The starting design was an 85-residue minibinder that laid two helices against a bacterial 6-carboxy-5,6,7,8-tetrahydropterin synthase. All structures and binding effects here were inferred by computation, not observed.

Target sequence: MAECFIVSVRIEFSGAHQLHGYDGPCARMHGHNWVVEADVAASALDEIGMAVDFRALRGAMTEIASRFEHRVLNEVPPFTERNPTAENVARHFHEEIAAWLAGRPDAHRLRLHAVTVWENGRSKVRYMRKDSGGGGA

Starting binder sequence: GKELERRLAESKELYAEIHGVTQAVFKKLVRVFQELFAAKKSEKKKRARLEREKAEYSAILKVLVAMKREVQRQIDQTEDAIAAQ

Here is the predicted structure of the unmutated complex.
């Protein structure tokens, strides 16, 4: 493959979280406007010249986020079982978006490159799968 | 044309109104969680009241979020229709 297109889409949702076992500022329940960005890599464009439709990707991300919208993340799986850190939120969205991509008819030309999560305007976590099938491409 | 633009403006205004109420109720839910965190386990009546309030606000938020999503879909559809003109 000689070229790669990366499409980036951001969504937002409001959610609160509490981090158990943490003695810092986030030990108390906090509400955040979370920003989630997905970077999807395409090895080729489709018939109309798109890597992936922005609206389709945004819709999928919004549907994934809908479980957390205006919720306390600690009460929503998988965060009933693990702390809803920005890292774990990023991993969760990566898993869900990757599953959505894998179910598409054009999955063979698409790879989830990264998911980035911001808790606030200053701090982000970027999650990438090192050993995924498309992770090196 | 002008009818679709009017509908778009009305839908965006409705979204903003629902969003404002949603944010206000969400702040109340977060406060209930904070009170539950601070409440002693021996304060069973207080904790029971807070659990009921948590459930009530959560249920209200579920409805409000669904309403926001529906209005967003209408906004998207109207924008598509305008672009097709």
């Amino acid at each position: 493959m000689a070229e790669c297109f990366i499409v980036s889409v951001r969504i937002e949702f409001s959610g609160a979280h509490q981090l158990h076992g943490y003695d810092g500022p986030c030990a108390r329940m906090h509400g955040h406007n979370w920003v989630v960005e997905a970077d999807v890599a395409a090895s080729a464009l489709d018939e109309i010249g798109m890597a992936v439709d922005f609206r389709a990707l945004r819709g999928a991300m919004t549907e994934i986020a809908s479980r957390f919208e205006h919720r306390v993340l600690n009460e929503v799986p998988p965060f009933t079982e693990r702390n809803p850190t920005a890292e774990n939120v990023a991993r969760h969205f990566h898993e869900e978006i990757a599953a959505w991509l894998a179910g598409r008819p054009d999955a063979h030309r698409l790879r989830l490159h990264a998911v980035t999560v911001w808790e606030n305007g200053r701090s982000k976590v970027r999650y990438m799968r090192k050993d995924s099938g498309g992770g090196g491409a | 044309g002008k009818e679709l633009e009017r509908r778009l403006a009305e839908s965006k205004e409705l979204y903003a109104e629902i969003h404002g109420v949603t944010q206000a109720v969400f702040k109340k839910l977060v406060r209930v969680f904070q009170e539950l965190f601070a409440a002693k386990k021996s304060e069973k009546k207080k904790r029971a009241r807070l659990e009921r309030e948590k459930a009530e606000y959560s249920a209200i938020l579920k409805v409000l979020v669904a309403m926001k999503r529906e209005v967003q879909r209408q906004i998207d559809q109207t924008e598509d229709a305008i672009a097709a003109q």

The binder's first helix supplied most of the interface. Its Thr22 rested on target His70, and its Gln23 hydrogen-bonded to Ser14 and His70. Binder Phe26 lay against the target strand at Ser14, Gly15 and Ala16 and the loop at His70 and Arg71. Further along, Phe33 covered target Met29, Val72 and Glu75, Gln34 hydrogen-bonded to the Met29 backbone, and Phe37 leaned on Gln18.

From the second helix, Leu61 touched target His70, and Val65 touched Glu69 and His70. Binder Lys54 and Asp80 formed salt bridges with target Glu75 and Arg55, respectively.

## Variant 1: positions 26 and 33

Phe26Tyr + Phe33Glu brought a steep decline in predicted affinity from the starting design. The variant could not be placed reliably, so its contacts were unknown. One change added a hydroxyl beside the target strand, and the other put an acid where a ring had covered target Met29, Val72 and Glu75. Burying either polar group could have been costly.

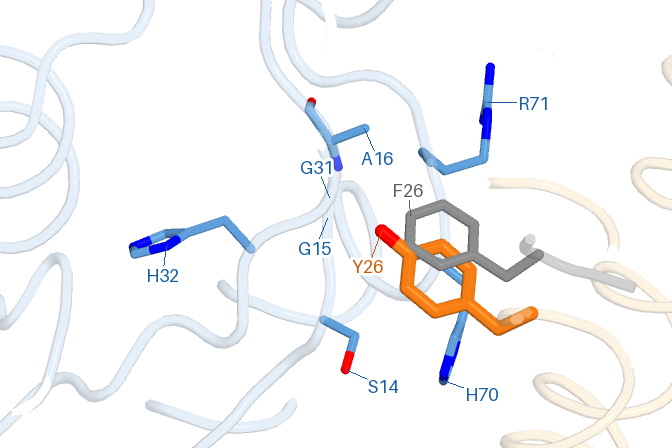
Phe26Tyr near target Ser14, Gly15, Ala16 and His70, with the old side chain gray, the new one orange and target residues blue. Here and below, any dashes link polar atoms that lie close in one sampled model; the discussion ignores those that don't recur across predictions.

## Variant 2: positions 30 and 76

Modelled with the target, Val30Glu + Asp76Asn seemed a weaker binder than the start. Binder Val30 had grazed target Ala16 and Met29, while Asp76 on the second helix had no steady partner. No dependable pose emerged, but a charge beside those nonpolar side chains seemed the likelier liability.

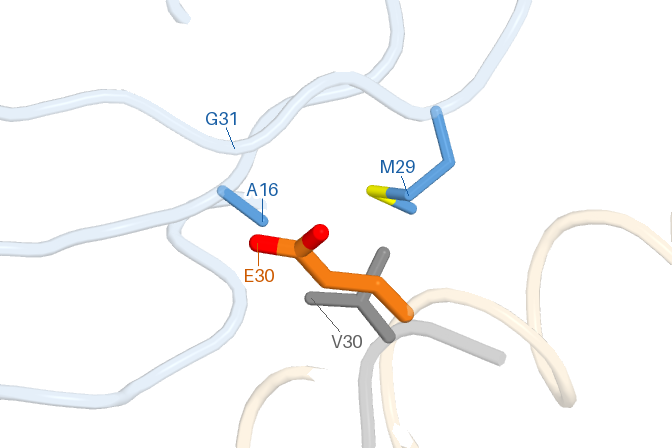
Val30Glu beside target Ala16, Met29 and Gly31.

## Variant 3: positions 26 and 61

Phe26Met + Leu61His was predicted to hinder binding severely. Both original residues had pressed on target His70, one from each helix, and the variant found no convincing placement. Losing a flat ring on one side while adding polarity on the other may have undone that hold.

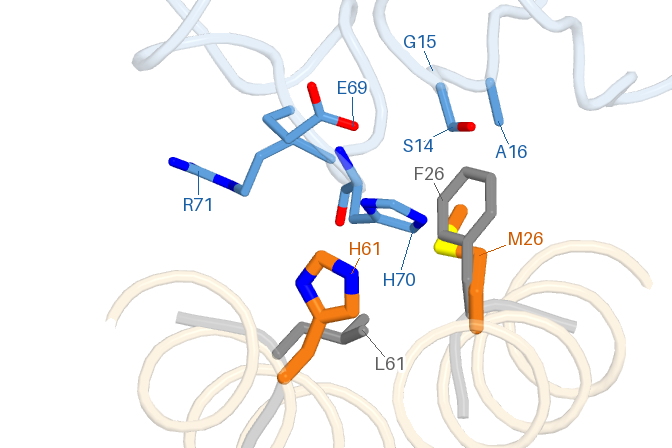
Phe26Met + Leu61His overlaid on the earlier pose, with target Ser14, Ala16, Glu69 and His70.

## Variant 4: positions 23 and 61

Computationally, the binder carrying Gln23Phe + Leu61Phe bound far less favorably than the start. Its position on the target was uncertain. Phenylalanine cannot reproduce the hydrogen bonds from Gln23 to target Ser14 and His70, and two new rings might also have crowded His70.

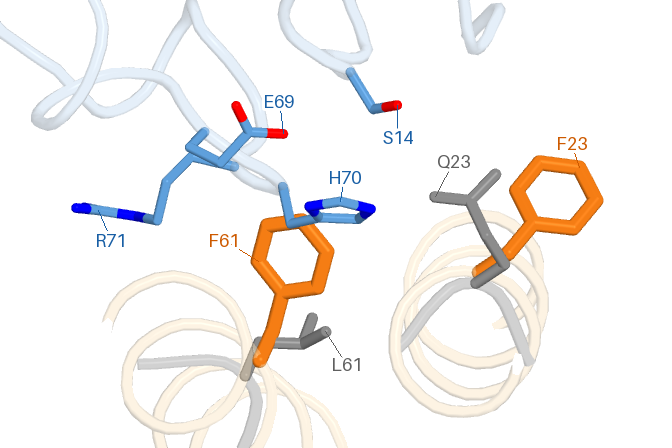
Gln23Phe + Leu61Phe overlaid on the earlier pose, with target Ser14, Glu69, His70 and Arg71.

## Variant 5: position 33

With Phe33Leu, the binder was expected to hold the target much as before. Leucine kept the contact with target Met29 but gave up Val72 and Glu75, and binder Phe26 lost touch with target Arg71. A smaller hydrophobic side chain apparently sufficed here, though it offered no gain, and the start remained the current lead.

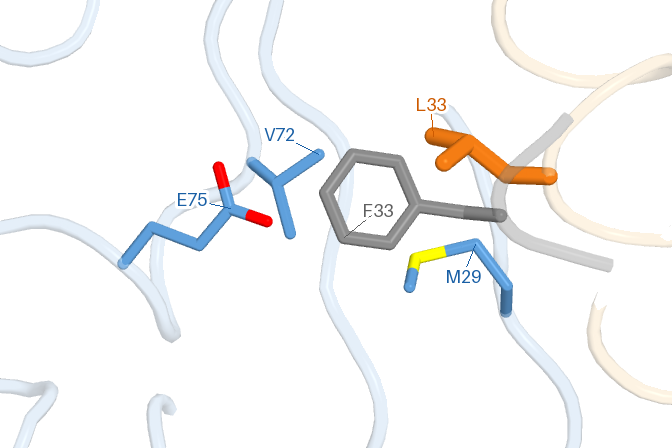
Phe33Leu with target Met29, Val72 and Glu75.

## Variant 6: position 37

The predicted affinity of Phe37Glu came out ahead of the start. Where the ring had simply leaned on target Gln18, the carboxylate accepted a hydrogen bond from it. A polar side chain probably suited this loop amide better than an aromatic one. This variant became the current lead.

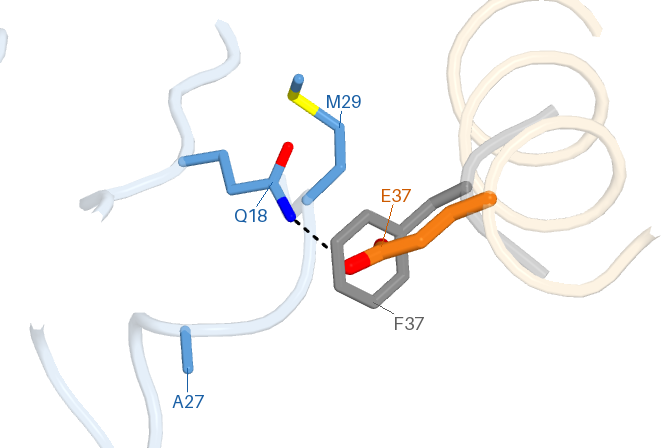
Phe37Glu with target Gln18, Ala27 and Met29.

## Variant 7: positions 23 and 29

Gln23His + Leu29Val produced a large drop in computed affinity from the current lead. Binder Gln23 had hydrogen-bonded to target His70, whereas histidine only brushed Ser14 and His70. Valine lost the light touch that binder Leu29 had on target Val72. Elsewhere, binder Val30 came off target Met29, and binder Arg69 lost a salt bridge to target Glu63. The loosening seemed to reach both helices, and either change could have caused it.

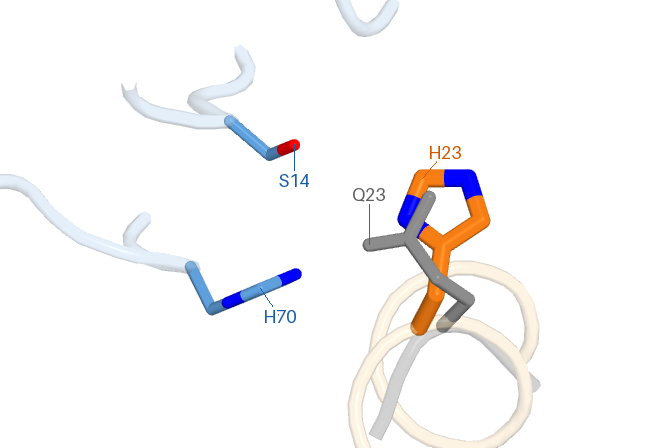
Gln23His beside target Ser14 and His70.

## Variant 8: positions 19 and 26

In the modelled complex, His19Lys + Phe26Trp looked a far stronger binder than the current lead. Tryptophan covered target Ser14, Gly15, Ala16 and His70 as phenylalanine had, though not Arg71. Lysine just reached target Glu12, where histidine had made no steady contact.

The neighbors rearranged too. Binder Gln23 moved its hydrogen bond from target His70 to Asn33, Val30 shifted from target Met29 to Gly31, and binder Leu29 gained contact with His70 as Thr22 lost it. Glycine leaves a strand's surface open, so the broader indole plausibly filled the space over Gly15 better, although its effect was never separated from that of Lys19. Both changes joined Glu37 in the new current lead.

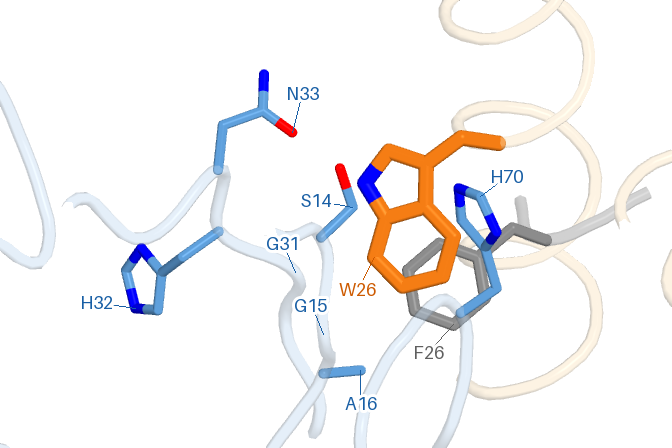
Phe26Trp among target Ser14, Gly15, Ala16, Gly31, Asn33 and His70.

## Variant 9: positions 23 and 61

For this binder, Gln23Glu + Leu61Ser greatly hindered predicted binding. There was no trustworthy pose to inspect. Glutamate lacks the donor group of the amide that had bonded to target Asn33, and serine offers little of the nonpolar surface that leucine had set against target His70. Either loss might have mattered.

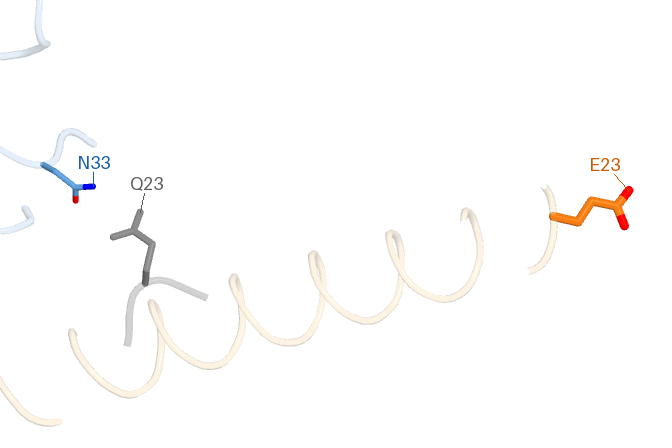
Gln23Glu overlaid on the earlier pose, beside target Asn33.

## Variant 10: position 37

By computation, the binder carrying Glu37Lys bound comparably to the current lead. In that lead, Glu37 touched target Gln18, Arg28 and Met29, with hydrogen bonds to Gln18 and the Met29 backbone. Lysine merely rested on Gln18, which suggested that neither the negative charge nor those bonds were essential. Glu37 was retained.

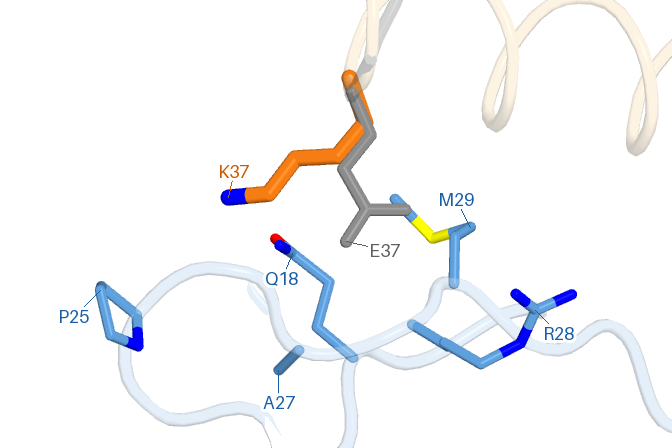
Glu37Lys with target Gln18, Ala27, Arg28 and Met29.

## Variant 11: position 37

With Glu37Arg, the modelled binder held the target about as well as before. Arginine preserved a hydrogen bond to target Gln18 and contact with Met29, but not the backbone bond or the Arg28 contact. Binder Leu29 also came away from target His70. A long polar side chain of either charge seemed acceptable, and the current lead stood.

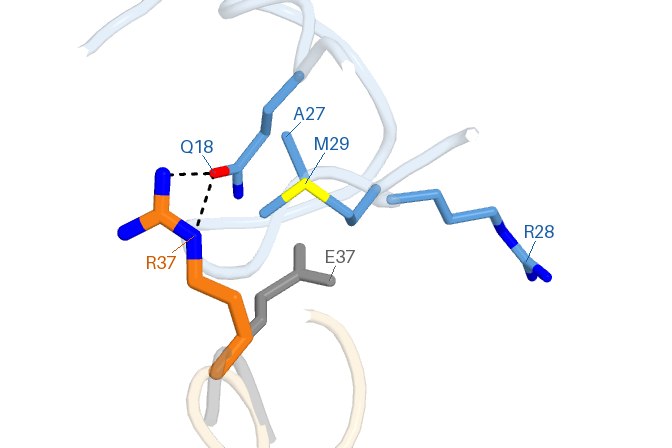
Glu37Arg beside target Gln18, Ala27, Arg28 and Met29.

## Variant 12: position 34

Set against the current lead, the computed affinity of Gln34Ile came out even. Isoleucine still lay against target Met29 but could not make glutamine's hydrogen bond to its backbone. Either that bond was worth little or the more hydrophobic contact compensated. The change was not kept.

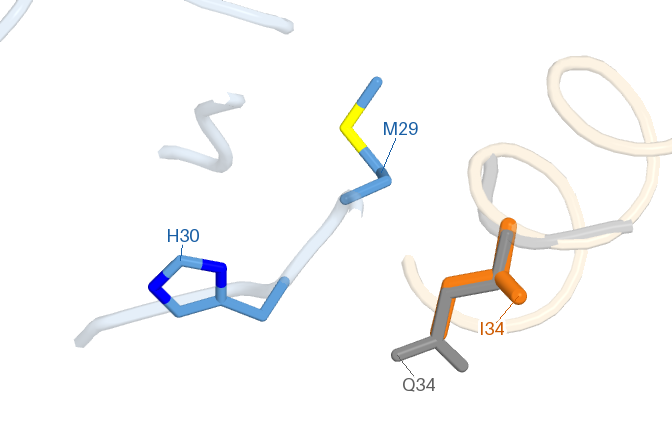
Gln34Ile with target Met29 and His30.

## Variant 13: position 76

Asp76Glu made no real difference to predicted affinity. Aspartate had rested against Arg55 on a target helix. The longer glutamate kept that contact and added a backbone hydrogen bond to Arg55 and salt bridges to Arg55 and Arg58. Binder Glu79, however, lost its own bridge to Arg55, so the acids may largely have traded roles. Asp76 stayed.

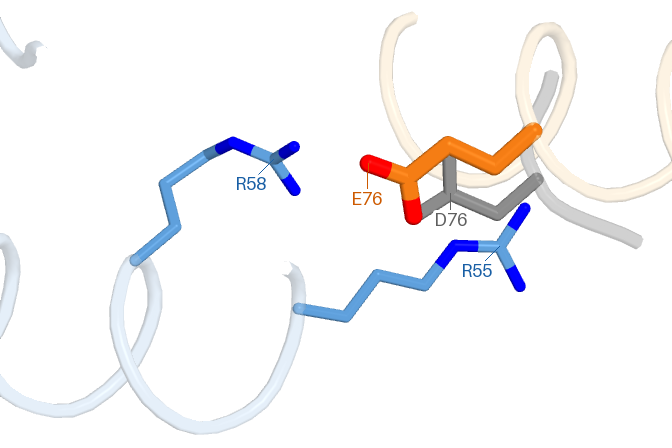
Asp76Glu with target Arg55 and Arg58.

## Variant 14: positions 26 and 76

As modelled, Trp26Leu + Asp76Met appeared a much weaker binder than the current lead. It had no well-defined place on the target. Leucine probably could not span target Ser14, Gly15, Ala16 and His70 as the indole had, but methionine also removed an acid beside target Arg55, so the cost could not be assigned to position 26 alone.

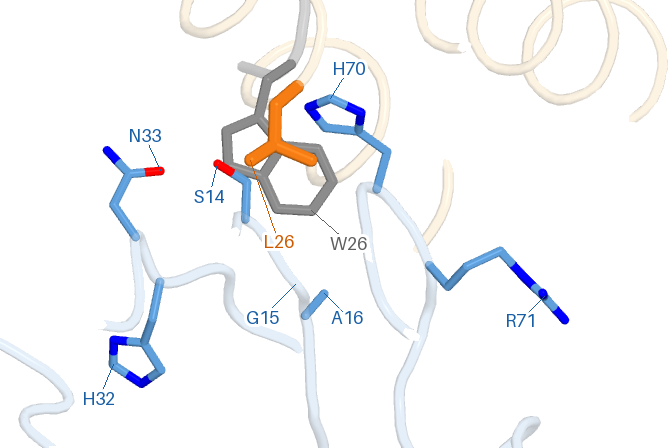
Trp26Leu overlaid on the earlier pose, with target Ser14, Gly15, Ala16 and His70.

## Variant 15: positions 37 and 76

Glu37Gln + Asp76Glu was essentially neutral for predicted binding. Glutamine kept the hydrogen bonds to target Gln18 and the Met29 backbone and added one to the Ala27 backbone, while giving up glutamate's packing. Binder Glu76 this time only rested on target Arg55, as aspartate had. An uncharged polar residue seemed adequate at 37, and neither change was carried forward.

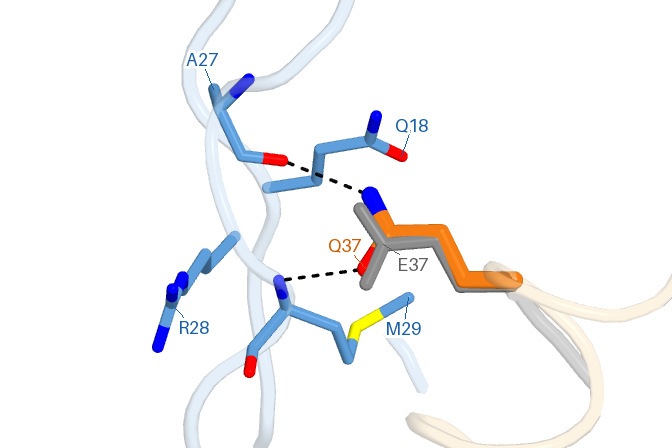
Glu37Gln among target Gln18, Ala27, Arg28 and Met29.

## Variant 16: position 33

In the calculations, the binder carrying Phe33Val bound far less favorably than the current lead. The ring had reached target Ala16, Met29, Arg71 and Val72, while valine reached only Met29 and Val72. Binder Gln23, Leu29 and Val30 lost their respective contacts with target Asn33, His70 and Gly31. Meanwhile binder Thr22, Trp26 and Val65 picked up target His70, Arg71 and Glu69. This resembled the starting arrangement, suggesting that the ring had helped hold the helix in its newer seat.

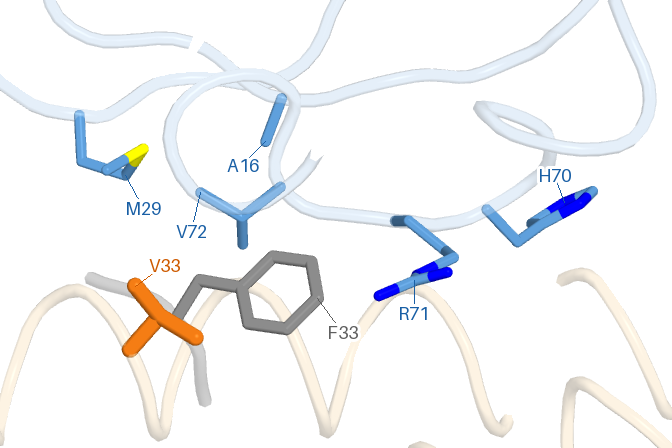
Phe33Val with target Ala16, Met29, Arg71 and Val72.

## Variant 17: positions 37 and 61

With Glu37Leu + Leu61Tyr, the binder was predicted to bind much less tightly. Leu37 touched target Gln18 and Met29 without glutamate's hydrogen bonds. Tyr61 kept the contact with target His70, added Glu69, and hydrogen-bonded to Ser14 and Glu69. Binder Trp26 gained target Gly31, while Glu79 lost its bridge to target Arg55. These mixed shifts did not readily explain so large a fall, though a nonpolar residue at 37 or excess bulk at 61 may have contributed.

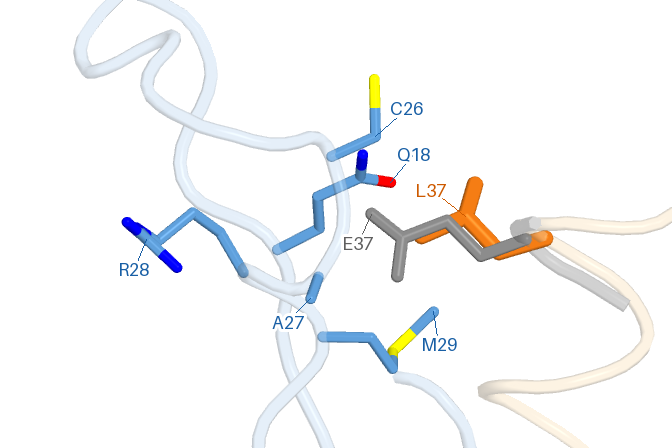
Glu37Leu near target Gln18, Ala27, Arg28 and Met29.

## Variant 18: position 33

The modelled affinity of Phe33Ile came out behind the current lead. Like valine, isoleucine kept target Met29 and Val72 but missed Ala16 and Arg71. Binder Leu29 and Val30 left target His70 and Gly31, and Glu37 lost its hydrogen bond to target Gln18. Side chains that branch close to the backbone may fit poorly here, although the tolerated leucine was tested only in the starting design.

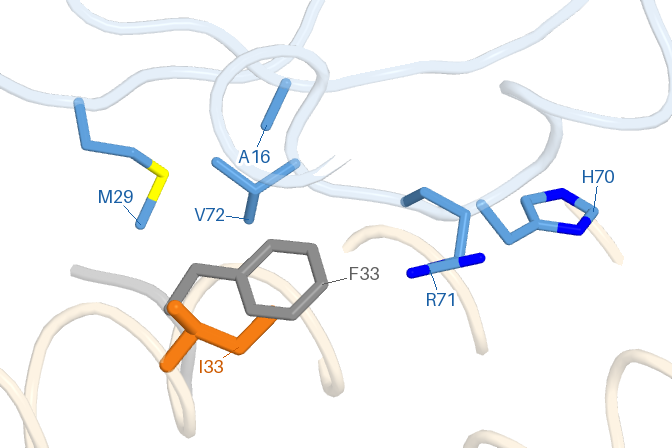
Phe33Ile beside target Ala16, Met29, Arg71 and Val72.

## The resulting design

The best design overall carried His19Lys + Phe26Trp + Phe37Glu. It was predicted to bind far better than the start, with a confidently modelled interface.

Final binder sequence: GKELERRLAESKELYAEIKGVTQAVWKKLVRVFQELEAAKKSEKKKRARLEREKAEYSAILKVLVAMKREVQRQIDQTEDAIAAQ

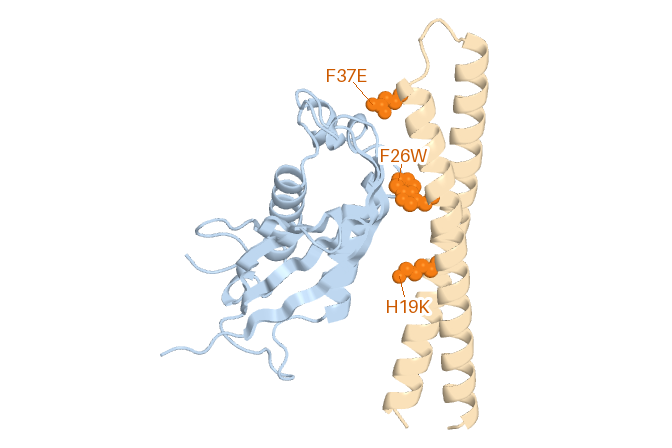
The whole final complex, with the target pale blue, the binder pale orange and the side chains changed by His19Lys + Phe26Trp + Phe37Glu as orange spheres.

## What this target wants

The predictions favored two large aromatics on the binder's first helix. Tryptophan at 26, introduced together with Lys19, covered the target strand around Gly15 and reached His70, while phenylalanine at 33 spanned target Ala16, Met29, Arg71 and Val72. Leucine was tolerated at 33 in the starting design, but isoleucine and especially valine were choices to avoid.

Around that core, the models favored keeping binder Gln23 for its hydrogen bond to target Asn33, and the aliphatic Leu29, Val30 and Leu61 against target His70 and Gly31. Every variant that replaced one of these fared worse, as did those with tyrosine, methionine or leucine at 26 or glutamate at 33. All were double changes, so the individual costs remained uncertain.

The edges were more forgiving. Binder position 34 accepted glutamine or isoleucine against target Met29. On the second helix, Lys54 paired with target Glu75 and acids at 76, 79 and 80 faced target Arg55, though extra salt bridges from 76 brought no predicted gain. At binder position 37, beside target Gln18, the predictions favored a long polar side chain, whatever its charge, over a hydrophobic one.